Biochemist: The target is the Arm DNA-binding domain-containing protein from Tannerellaceae, and the binder is a nanobody. Both chains are numbered sequentially as shown.
Target sequence: MKSTFSVIFYLKRQVVKKDGTVSVMGRITVDGSQTQFSCKLTVDPKLWDTKGGRVTGKSTAALEANRLLVDAHTHQQALSGNHGA
Starting nanobody: EVQLVESGGGLVQPGGSLRLSCAASGRTSSLFSMAWFRQAPGQEREFVAGIILSVGRTLYADSVRGRFTNSRDNSKNTLYLQMNSLRAEDTAVYYCAAAKEFNVTTVYSAEGYDYWGQGTLVTVSS

A model of the two together, with the target as the first chain:
């Protein structure tokens, strides 16, 4: 394998919104170079699984948020595959 | 910067159907989601149906699931609400709303939405 690619999801805990929620960020690493992007998603930090990089719980909103994170990962992987393949 | 204009409200008999439209204009590329809310007199705005614009995935309040269908025309930035099997309890002012982000805590609440239309009245009466 000649190229490496990863995406992780994390909270931008430095900036807490008025309602107490925090923005979810993605970090892309391609061959050691990193960039960040907004997932356009905000969450109560109490509902965030830091190790898993996902929203906890079984509510419809939580399940949809996690589907959005999977979509973001797949999108970034496709962009990287066109670059690294 | 984003304007939302609802149309299609009116008077309809119980069991009838009505289709609402919400035309979005302005900086619509900044939008992540759109939704319909409704407000009956003396009540707070209630989430009805929503759509995540990037993937077209729809969300419904339990009270309307199976009767209402949310859809959109991507080429025109227009959100539709097809309302079937209408009941007197569906009588309300219906509002179109839009958000720049998906907020897990407030996606079903008015606080989660950045832009609002002026509303269209739906009356279900025999």
């Amino acid at each position: 394998m000649k190229s490496t690619f990863s995406v992780i999801f994390y909270l931008k805990r430095q900036v807490v919104k008025k309602d107490g929620t925090v923005s979810v960020m993605g970090r892309i690493t391609v061959d050691g170079s990193q960039t960040q992007f907004s997932c356009k998603l905000t969450v109560d930090p109490k509902l965030w699984d830091t190790k898993g990089g996902r929203v906890t719980g079984k509510s419809t909103a939580a399940l949809e948020a996690n589907r959005l994170l999977v979509d973001a990962h797949t999108h970034q992987q496709a962009l990287s595959g066109n670059h690294g393949a | 910067e984003v304007q939302l204009v609802e149309s299609g409200g009116g008077l309809v008999q119980p069991g009838g159907s009505l289709r609402l439209s919400c035309a979005a204009s302005g900086r619509t590329s900044s939008l992540f989601s759109m939704a319909w809310f409704r407000q009956a007199p003396g009540q707070e705005r209630e989430f009805v149906a929503g759509i995540i614009l990037s993937v077209g995935r729809t969300l419904y309040a339990d009270s309307v699931r199976g009767r209402f269908t949310n859809s959109r025309d991507n080429s025109k930035n227009t959100l539709y609400l097809q309302m079937n099997s209408l009941r007197a309890e569906d009588t309300a002012v219906y509002y179109c709303a839009a958000a720049k982000e998906f907020n897990v805590t407030t996606v079903y609440s008015a606080e989660g939405y950045d832009y609002w239309g002026q509303g269209t009245l739906v009356t279900v009466s025999s």
All structures and binding effects here are computed estimates from models, and none has been tested in the laboratory. The first candidate changes Asn103 to Asp. Asn103 sits in CDR3 and hydrogen-bonds to the target's Asp19 and Thr42. Is the Asn103 to Asp variant worse at binding the target than the running best, which for now is the starting design?

Structural biologist: Yes, it is predicted to be far worse, so the starting design stays. The model doesn't place the variant reliably, so no new contacts can be read. A likely reason is charge: Asp103 would put a negative group near the target's Asp19, which is also negative.

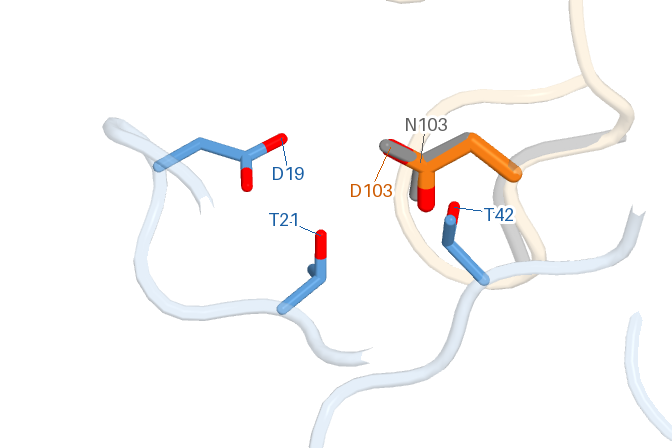
Close-up of Asn103 to Asp with the target's Asp19, Thr21 and Thr42; the old side chain is gray, the new one orange and the target's residues blue. Dashes in these pictures mark polar contacts in a single prediction; the description keeps to bonds found in a majority of the models.

Biochemist: Next is Leu59 to Ile, in CDR2. Leu59 makes only light contact with the target's Thr60 and Glu64. Is this variant going to bind the target worse?

Structural biologist: Yes, much worse by prediction, and the running best is unchanged. Again the modelled pose is too uncertain to show what Ile59 touches. Leu and Ile are equally greasy and similar in size, so the contacts don't explain so large a loss.

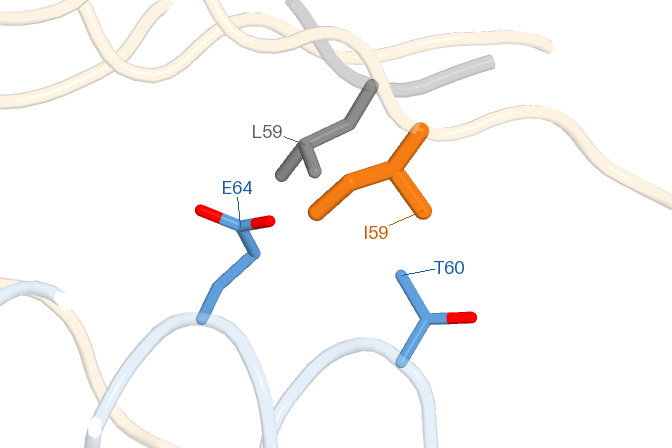
Close-up of Leu59 to Ile with the target's Thr60 and Glu64.

Biochemist: The third candidate carries two replacements, Arg57 to Asn in CDR2 and Tyr108 to Leu in CDR3. Arg57 forms salt bridges with the target's Glu64 and Asp71 and packs against Glu64 and Arg67, although that Arg67 is a like charge close by. Tyr108 packs on Thr60 and Ala61. How does the double variant bind compared with the running best?

Structural biologist: It is predicted to bind far more weakly, and neither replacement is kept. No trustworthy pose emerges. Asn57 has no charge with which to replace the two salt bridges, which probably hurts, but the pair was tried together, so the loss can't be divided between them.

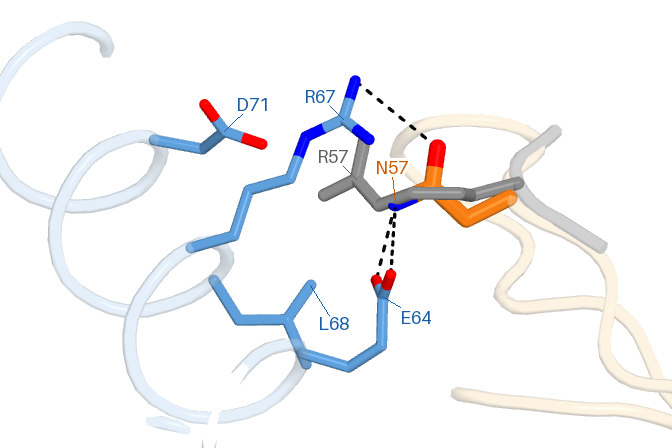
Close-up of Arg57 to Asn with the target's Glu64, Arg67, Leu68 and Asp71.

Biochemist: Now Phe102 to Glu, in CDR3. The backbone of Phe102 hydrogen-bonds with the backbone of the target's Lys40 and Thr42, while the residue packs on Leu41, Glu64, Ala65 and Leu68. Which better describes this variant: a stronger binder than the running best, or a weaker one?

Structural biologist: A weaker one, by a wide predicted margin, so Phe102 stays. The variant's own placement is unreliable. The likely problem is a charged side chain where an aromatic one met Leu41, Ala65 and Leu68, with the negative Glu64 also nearby.

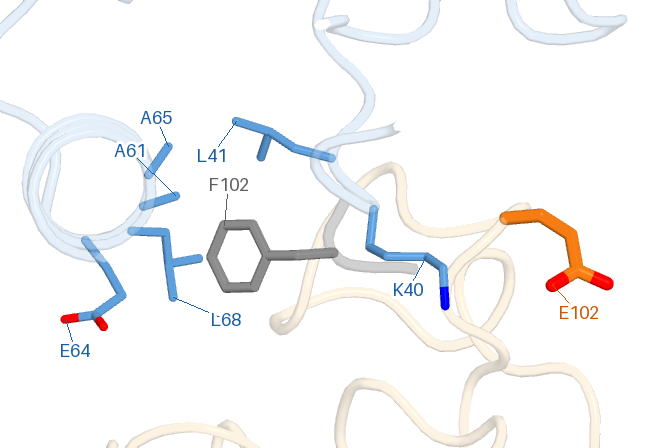
Close-up of Phe102 to Glu, laid onto the earlier design's pose, with the target's Lys40, Leu41, Ala61, Glu64, Ala65 and Leu68.

Biochemist: The next candidate pairs Val55 to Ile, in CDR2, with Asn103 to Asp again. The binder's Val55 only grazes the target's Asp71, and Asn103 still hydrogen-bonds to Asp19 and Thr42. Is the double variant worse at binding than the running best?

Structural biologist: Yes, far worse in the predictions, and the starting design remains the reference. The model gives no dependable contacts for either new residue. Asp103 was already predicted to be very damaging alone, plausibly through repulsion from Asp19, so this pair says little about Ile55.

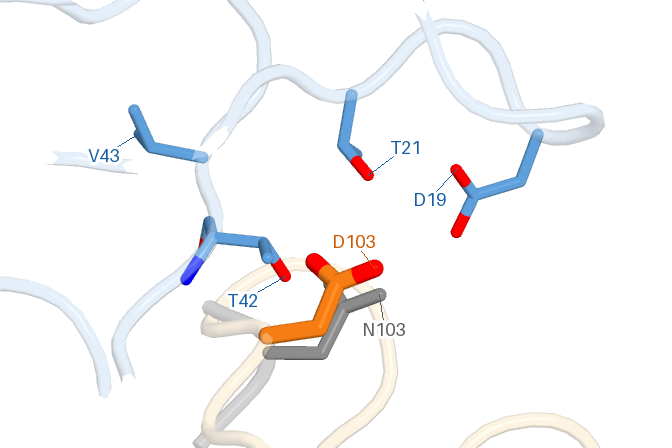
Close-up of Asn103 to Asp, laid onto the earlier design's pose, with the target's Asp19, Thr21, Thr42 and Val43.

Biochemist: Phe32 to Tyr comes next, in CDR1. Phe32 packs on the target's Lys40 and Leu68. Is the variant going to bind worse?

Structural biologist: Yes, the predicted loss is large, and Phe32 is retained. The pose can't be trusted in detail. Tyr keeps the aromatic ring but adds a polar hydroxyl, which may be unwelcome in a contact that includes Leu68.

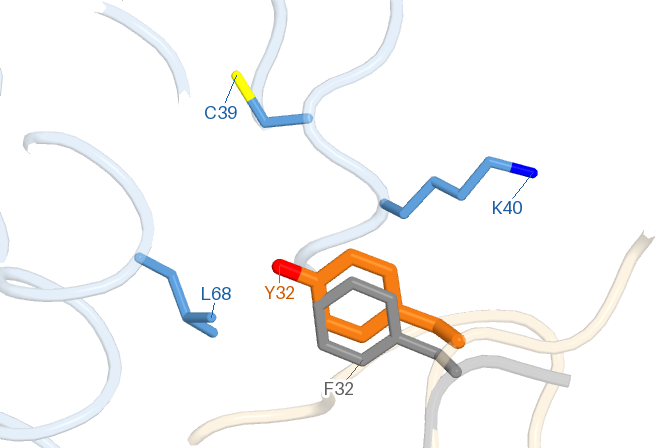
Close-up of Phe32 to Tyr with the target's Cys39, Lys40 and Leu68.

Biochemist: Back to position 103, this time Asn103 to Arg. The hydrogen bonds to the target's Asp19 and Thr42 are again what is at stake. How does this variant bind compared with the running best?

Structural biologist: It is predicted to bind more tightly, so Arg103 is carried forward. Curiously, the listed hydrogen bonds disappear and Arg103 only skims Thr42, while the binder's Thr105 now packs on the target's Asp44. A positive charge in the neighbourhood of Asp19 may help, but the model shows no direct salt bridge.

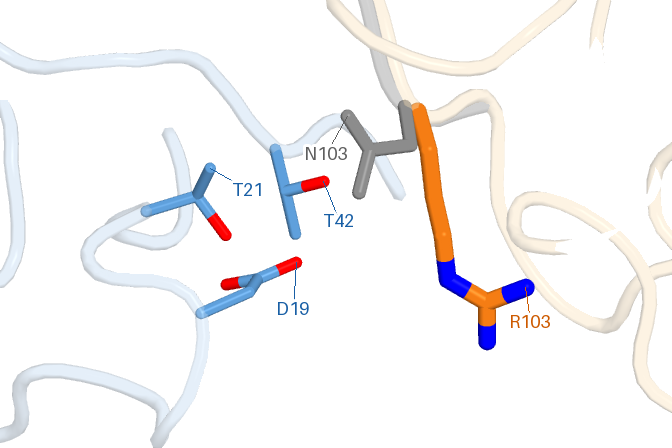
Close-up of Asn103 to Arg with the target's Asp19, Thr21 and Thr42.

Biochemist: With Arg103 in place, Phe32 to Tyr is tried again. Phe32 still packs on Lys40 and Leu68. Which better describes the variant: a stronger binder than the new running best, or a weaker one?

Structural biologist: A weaker one, and the predicted drop is again large. Phe32 stays. As before, there is no reliable pose from which to read contacts. The same result on two backgrounds fits the idea that the added hydroxyl is poorly tolerated here.

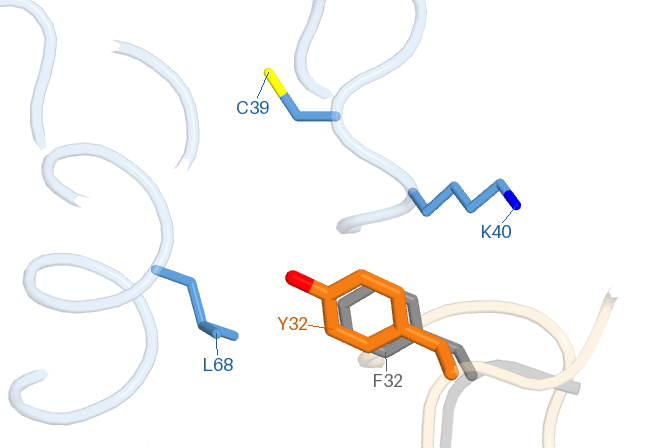
Close-up of Phe32 to Tyr with the target's Cys39, Lys40 and Leu68.

Biochemist: Two CDR2 replacements follow together: Ile52 to Leu and Arg57 to Leu. Ile52 packs on the target's Glu64 and Leu68, and Arg57 has its salt bridges with Glu64 and Asp71. Is the double variant worse than the running best?

Structural biologist: Yes, far worse by prediction, and both are dropped. The new side chains can't be placed with confidence. Leu57 can't form a salt bridge, which is the clearest likely cost, though Leu52 may contribute as well.

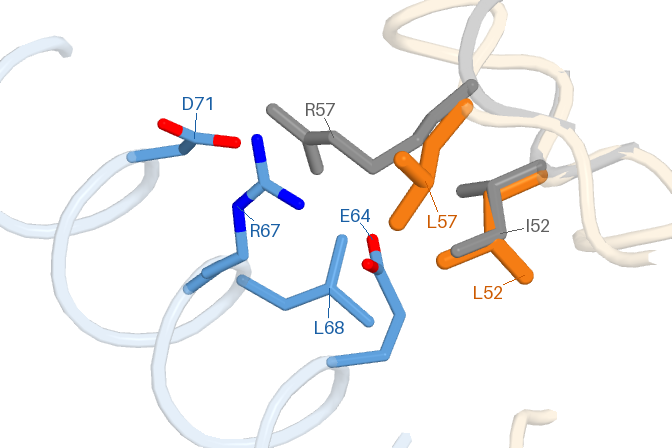
Close-up of Ile52 to Leu and Arg57 to Leu, laid onto the earlier design's pose, with the target's Glu64, Arg67, Leu68 and Asp71.

Biochemist: Next is Glu101 to Arg, in CDR3. In the running best, Glu101 packs on the target's Lys40 and Thr42; in the starting design it also formed a salt bridge with Lys17. Is this variant going to bind worse?

Structural biologist: Yes, much worse in the computed ranking, so Glu101 is kept. The model settles on no credible arrangement. Arg101 would bring a positive charge towards Lys40 and Lys17, so repulsion is a reasonable inference.

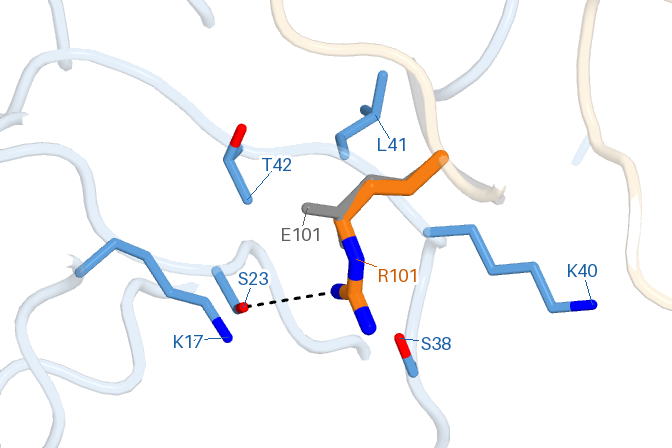
Close-up of Glu101 to Arg with the target's Lys17, Ser23, Ser38, Lys40, Leu41 and Thr42.

Biochemist: Then Thr105 to Val, also in CDR3, where Thr105 packs on the target's Asp44. How does the variant bind compared with the running best?

Structural biologist: More tightly, according to the prediction, and Val105 joins Arg103 in the running best. Val105 keeps the contact with Asp44 and also packs on Thr21. The less polar side chain probably suits this packing better.

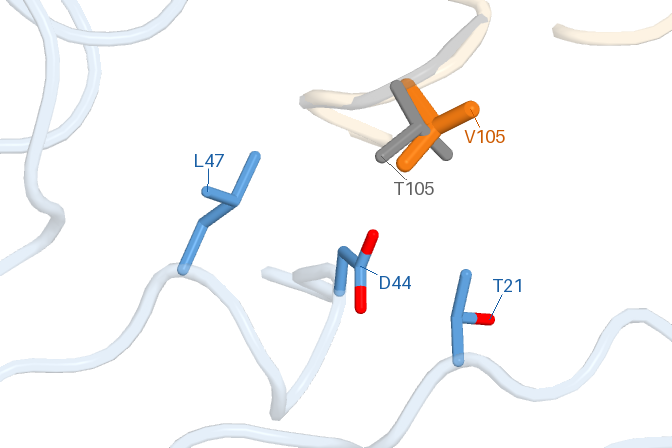
Close-up of Thr105 to Val with the target's Thr21, Asp44 and Leu47.

Biochemist: Two CDR3 replacements come next, Lys100 to Pro and Val104 to Met. Lys100 lightly touches the target's Lys40. Val104 hydrogen-bonds through its backbone with the backbone of Thr42 and packs on Val43 and Ala61. Which better describes the double variant: a stronger binder than the running best, or a weaker one?

Structural biologist: A stronger one, by prediction, and both replacements are carried forward. Met104 keeps the backbone hydrogen bond and now packs on the target's Val43, Val55, Ala61, Ala62 and Ala65. Pro100 still only brushes Lys40, and the binder's Tyr108 loses its packing on Thr60 and Ala61. The longer, greasy Met side chain is a plausible source of the gain, but Pro100 can't be separated from it.

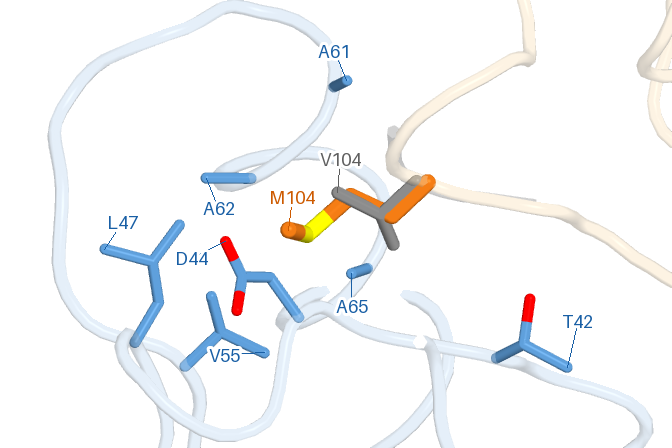
Close-up of Val104 to Met with the target's Thr42, Asp44, Leu47, Val55, Ala61, Ala62 and Ala65.

Biochemist: Arg57 to Ile is now tried alone. Arg57 still bridges to Glu64 and Asp71 and packs on Glu64 and Arg67. Is the variant worse at binding than the running best?

Structural biologist: Yes, the model ranks it far worse, and Arg57 stays. No reliable contacts can be given for Ile57. This candidate isolates the position, and losing the positive charge opposite two acidic residues is the likely cause.

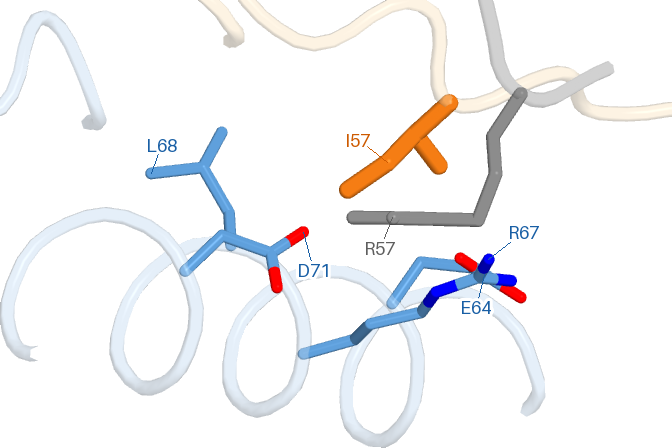
Close-up of Arg57 to Ile with the target's Glu64, Arg67, Leu68 and Asp71.

Biochemist: The next pair is Ile52 to Val in CDR2 and Glu101 to Asp in CDR3. Ile52 packs on the target's Glu64 and Leu68; Glu101 packs on Lys40. Is the double variant going to bind worse?

Structural biologist: Yes, far worse by prediction, so neither is adopted. Here the contacts can be read: Val52 only lightly touches Glu64 and Leu68, while Asp101 still packs on Lys40. The smaller Val side chain may fill the contact less well, but the two effects remain unseparated.

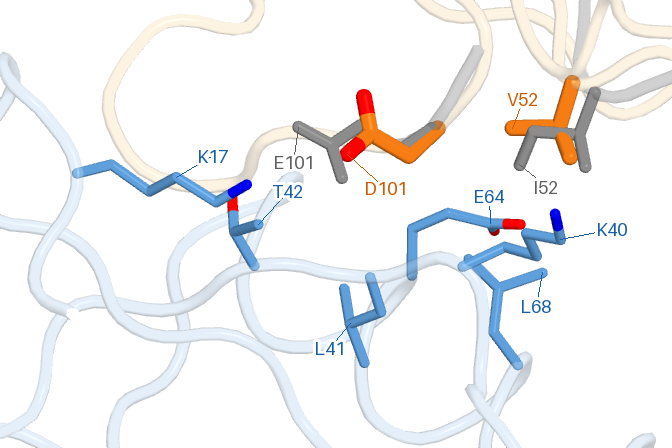
Close-up of Ile52 to Val and Glu101 to Asp with the target's Lys17, Lys40, Leu41, Thr42, Glu64 and Leu68.

Biochemist: Arg103 to Asn reverses an earlier replacement on the current background. Arg103 barely meets the target's Thr42. How does this variant bind compared with the running best?

Structural biologist: More weakly, in the predictions, though the drop is smaller than in most of the failures so far. Arg103 stays. Asn103 regains its hydrogen bonds to Asp19 and Thr42, and the binder's Leu59, Met104 and Tyr108 gain packing on Glu64, Leu47 and Thr60 respectively. Ile52 loses packing on Glu64, and Phe102 on Ala65. The contact list doesn't settle the matter, but a preference for positive charge near Asp19 would fit.

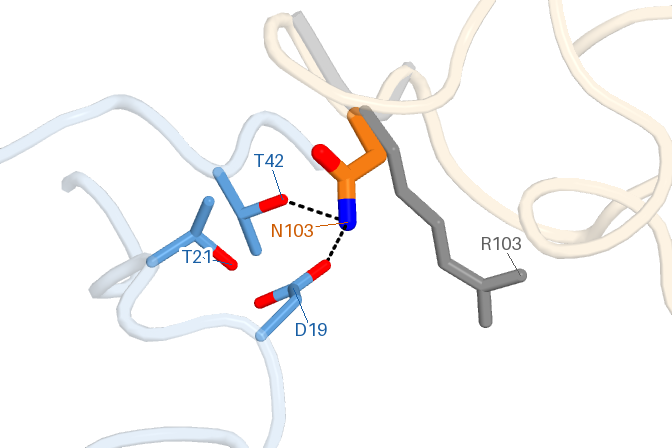
Close-up of Arg103 to Asn with the target's Asp19, Thr21 and Thr42.

Biochemist: Now Val55 to Thr with Arg57 to Asn, both in CDR2. Val55 grazes the target's Asp71, and Arg57 holds its salt bridges with Glu64 and Asp71. Which better describes the double variant: a stronger binder than the running best, or a weaker one?

Structural biologist: A weaker one, with a large predicted loss, and the running best is unchanged. Asn57 hydrogen-bonds to Glu64 and packs on it, Thr55 lightly touches Glu64, Leu68 and Asp71, and the binder's Leu59 packs on Thr60. A neutral Asn probably can't make up for the lost salt bridges, though Thr55 could share the blame.

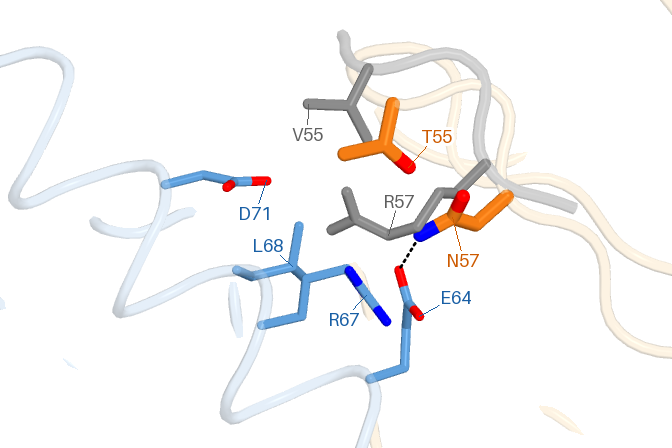
Close-up of Val55 to Thr and Arg57 to Asn with the target's Glu64, Arg67, Leu68 and Asp71.

Biochemist: Last, Val55 to Leu alone. Val55 has only that slight contact with Asp71. Is the variant worse at binding than the running best?

Structural biologist: Yes, far worse as predicted, so Val55 stays. Yet Leu55 packs on the target's Leu68 and Asp71, and the binder's Leu59 gains packing on Glu64. The added contacts don't explain the result.

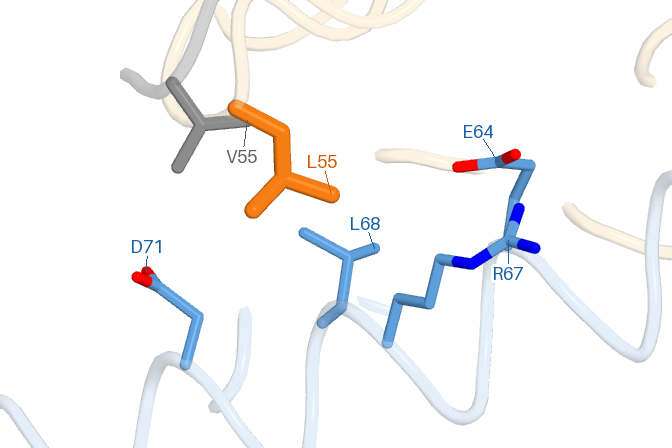
Close-up of Val55 to Leu with the target's Glu64, Arg67, Leu68 and Asp71.

Biochemist: Which design finishes as the overall best?

Structural biologist: The one carrying Pro100, Arg103, Met104 and Val105, all in CDR3. It is predicted to bind far better than the starting design, with a confident modelled interface.
Final nanobody: EVQLVESGGGLVQPGGSLRLSCAASGRTSSLFSMAWFRQAPGQEREFVAGIILSVGRTLYADSVRGRFTNSRDNSKNTLYLQMNSLRAEDTAVYYCAAAPEFRMVTVYSAEGYDYWGQGTLVTVSS

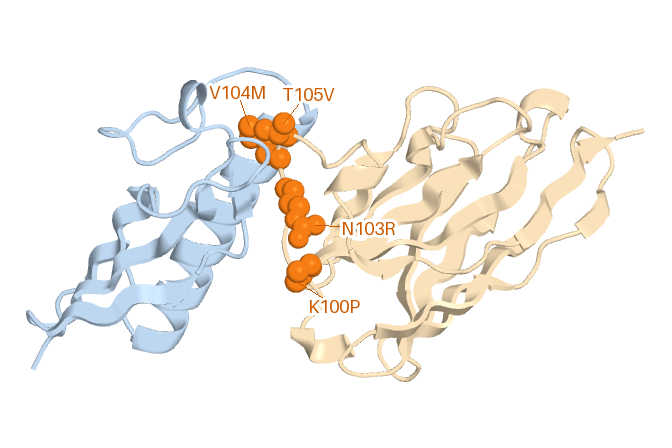
The whole final complex, with the target pale blue, the binder pale orange and the side chains that differ from the start shown as orange spheres.

Biochemist: What, then, does this target want from a binder?

Structural biologist: The predictions favor a greasy CDR3 centre flanked by well-placed charges. Phe102 should stay aromatic against Leu41, Ala65 and Leu68, since Glu there is predicted to be very damaging. Phe32 is favored over Tyr on both backgrounds tried. At 104, a long, greasy Met looks useful, though its gain came together with Pro100. At 105, Val is preferred to Thr.

As for charge, Arg57 faces Glu64 and Asp71 and is best kept: Ile fails alone, and Leu and Asn fail in pairs. At 103, Arg is favored over Asn, and Asp is to be avoided near Asp19. At 101, Glu suits the Lys40 side and Arg does not; Asp was tried only alongside Val52, so its own effect is open.

In CDR2, Ile52 is the safer choice, although Leu and Val were tested there only in pairs. Leu59 and Val55 are also best left alone, since Ile59 and Leu55 each bring a large predicted loss that the contacts don't explain. Tyr108 matters less clearly: its packing is absent from the final design, and Leu108 was never tried alone. More contacts or hydrogen bonds, then, don't guarantee a better prediction.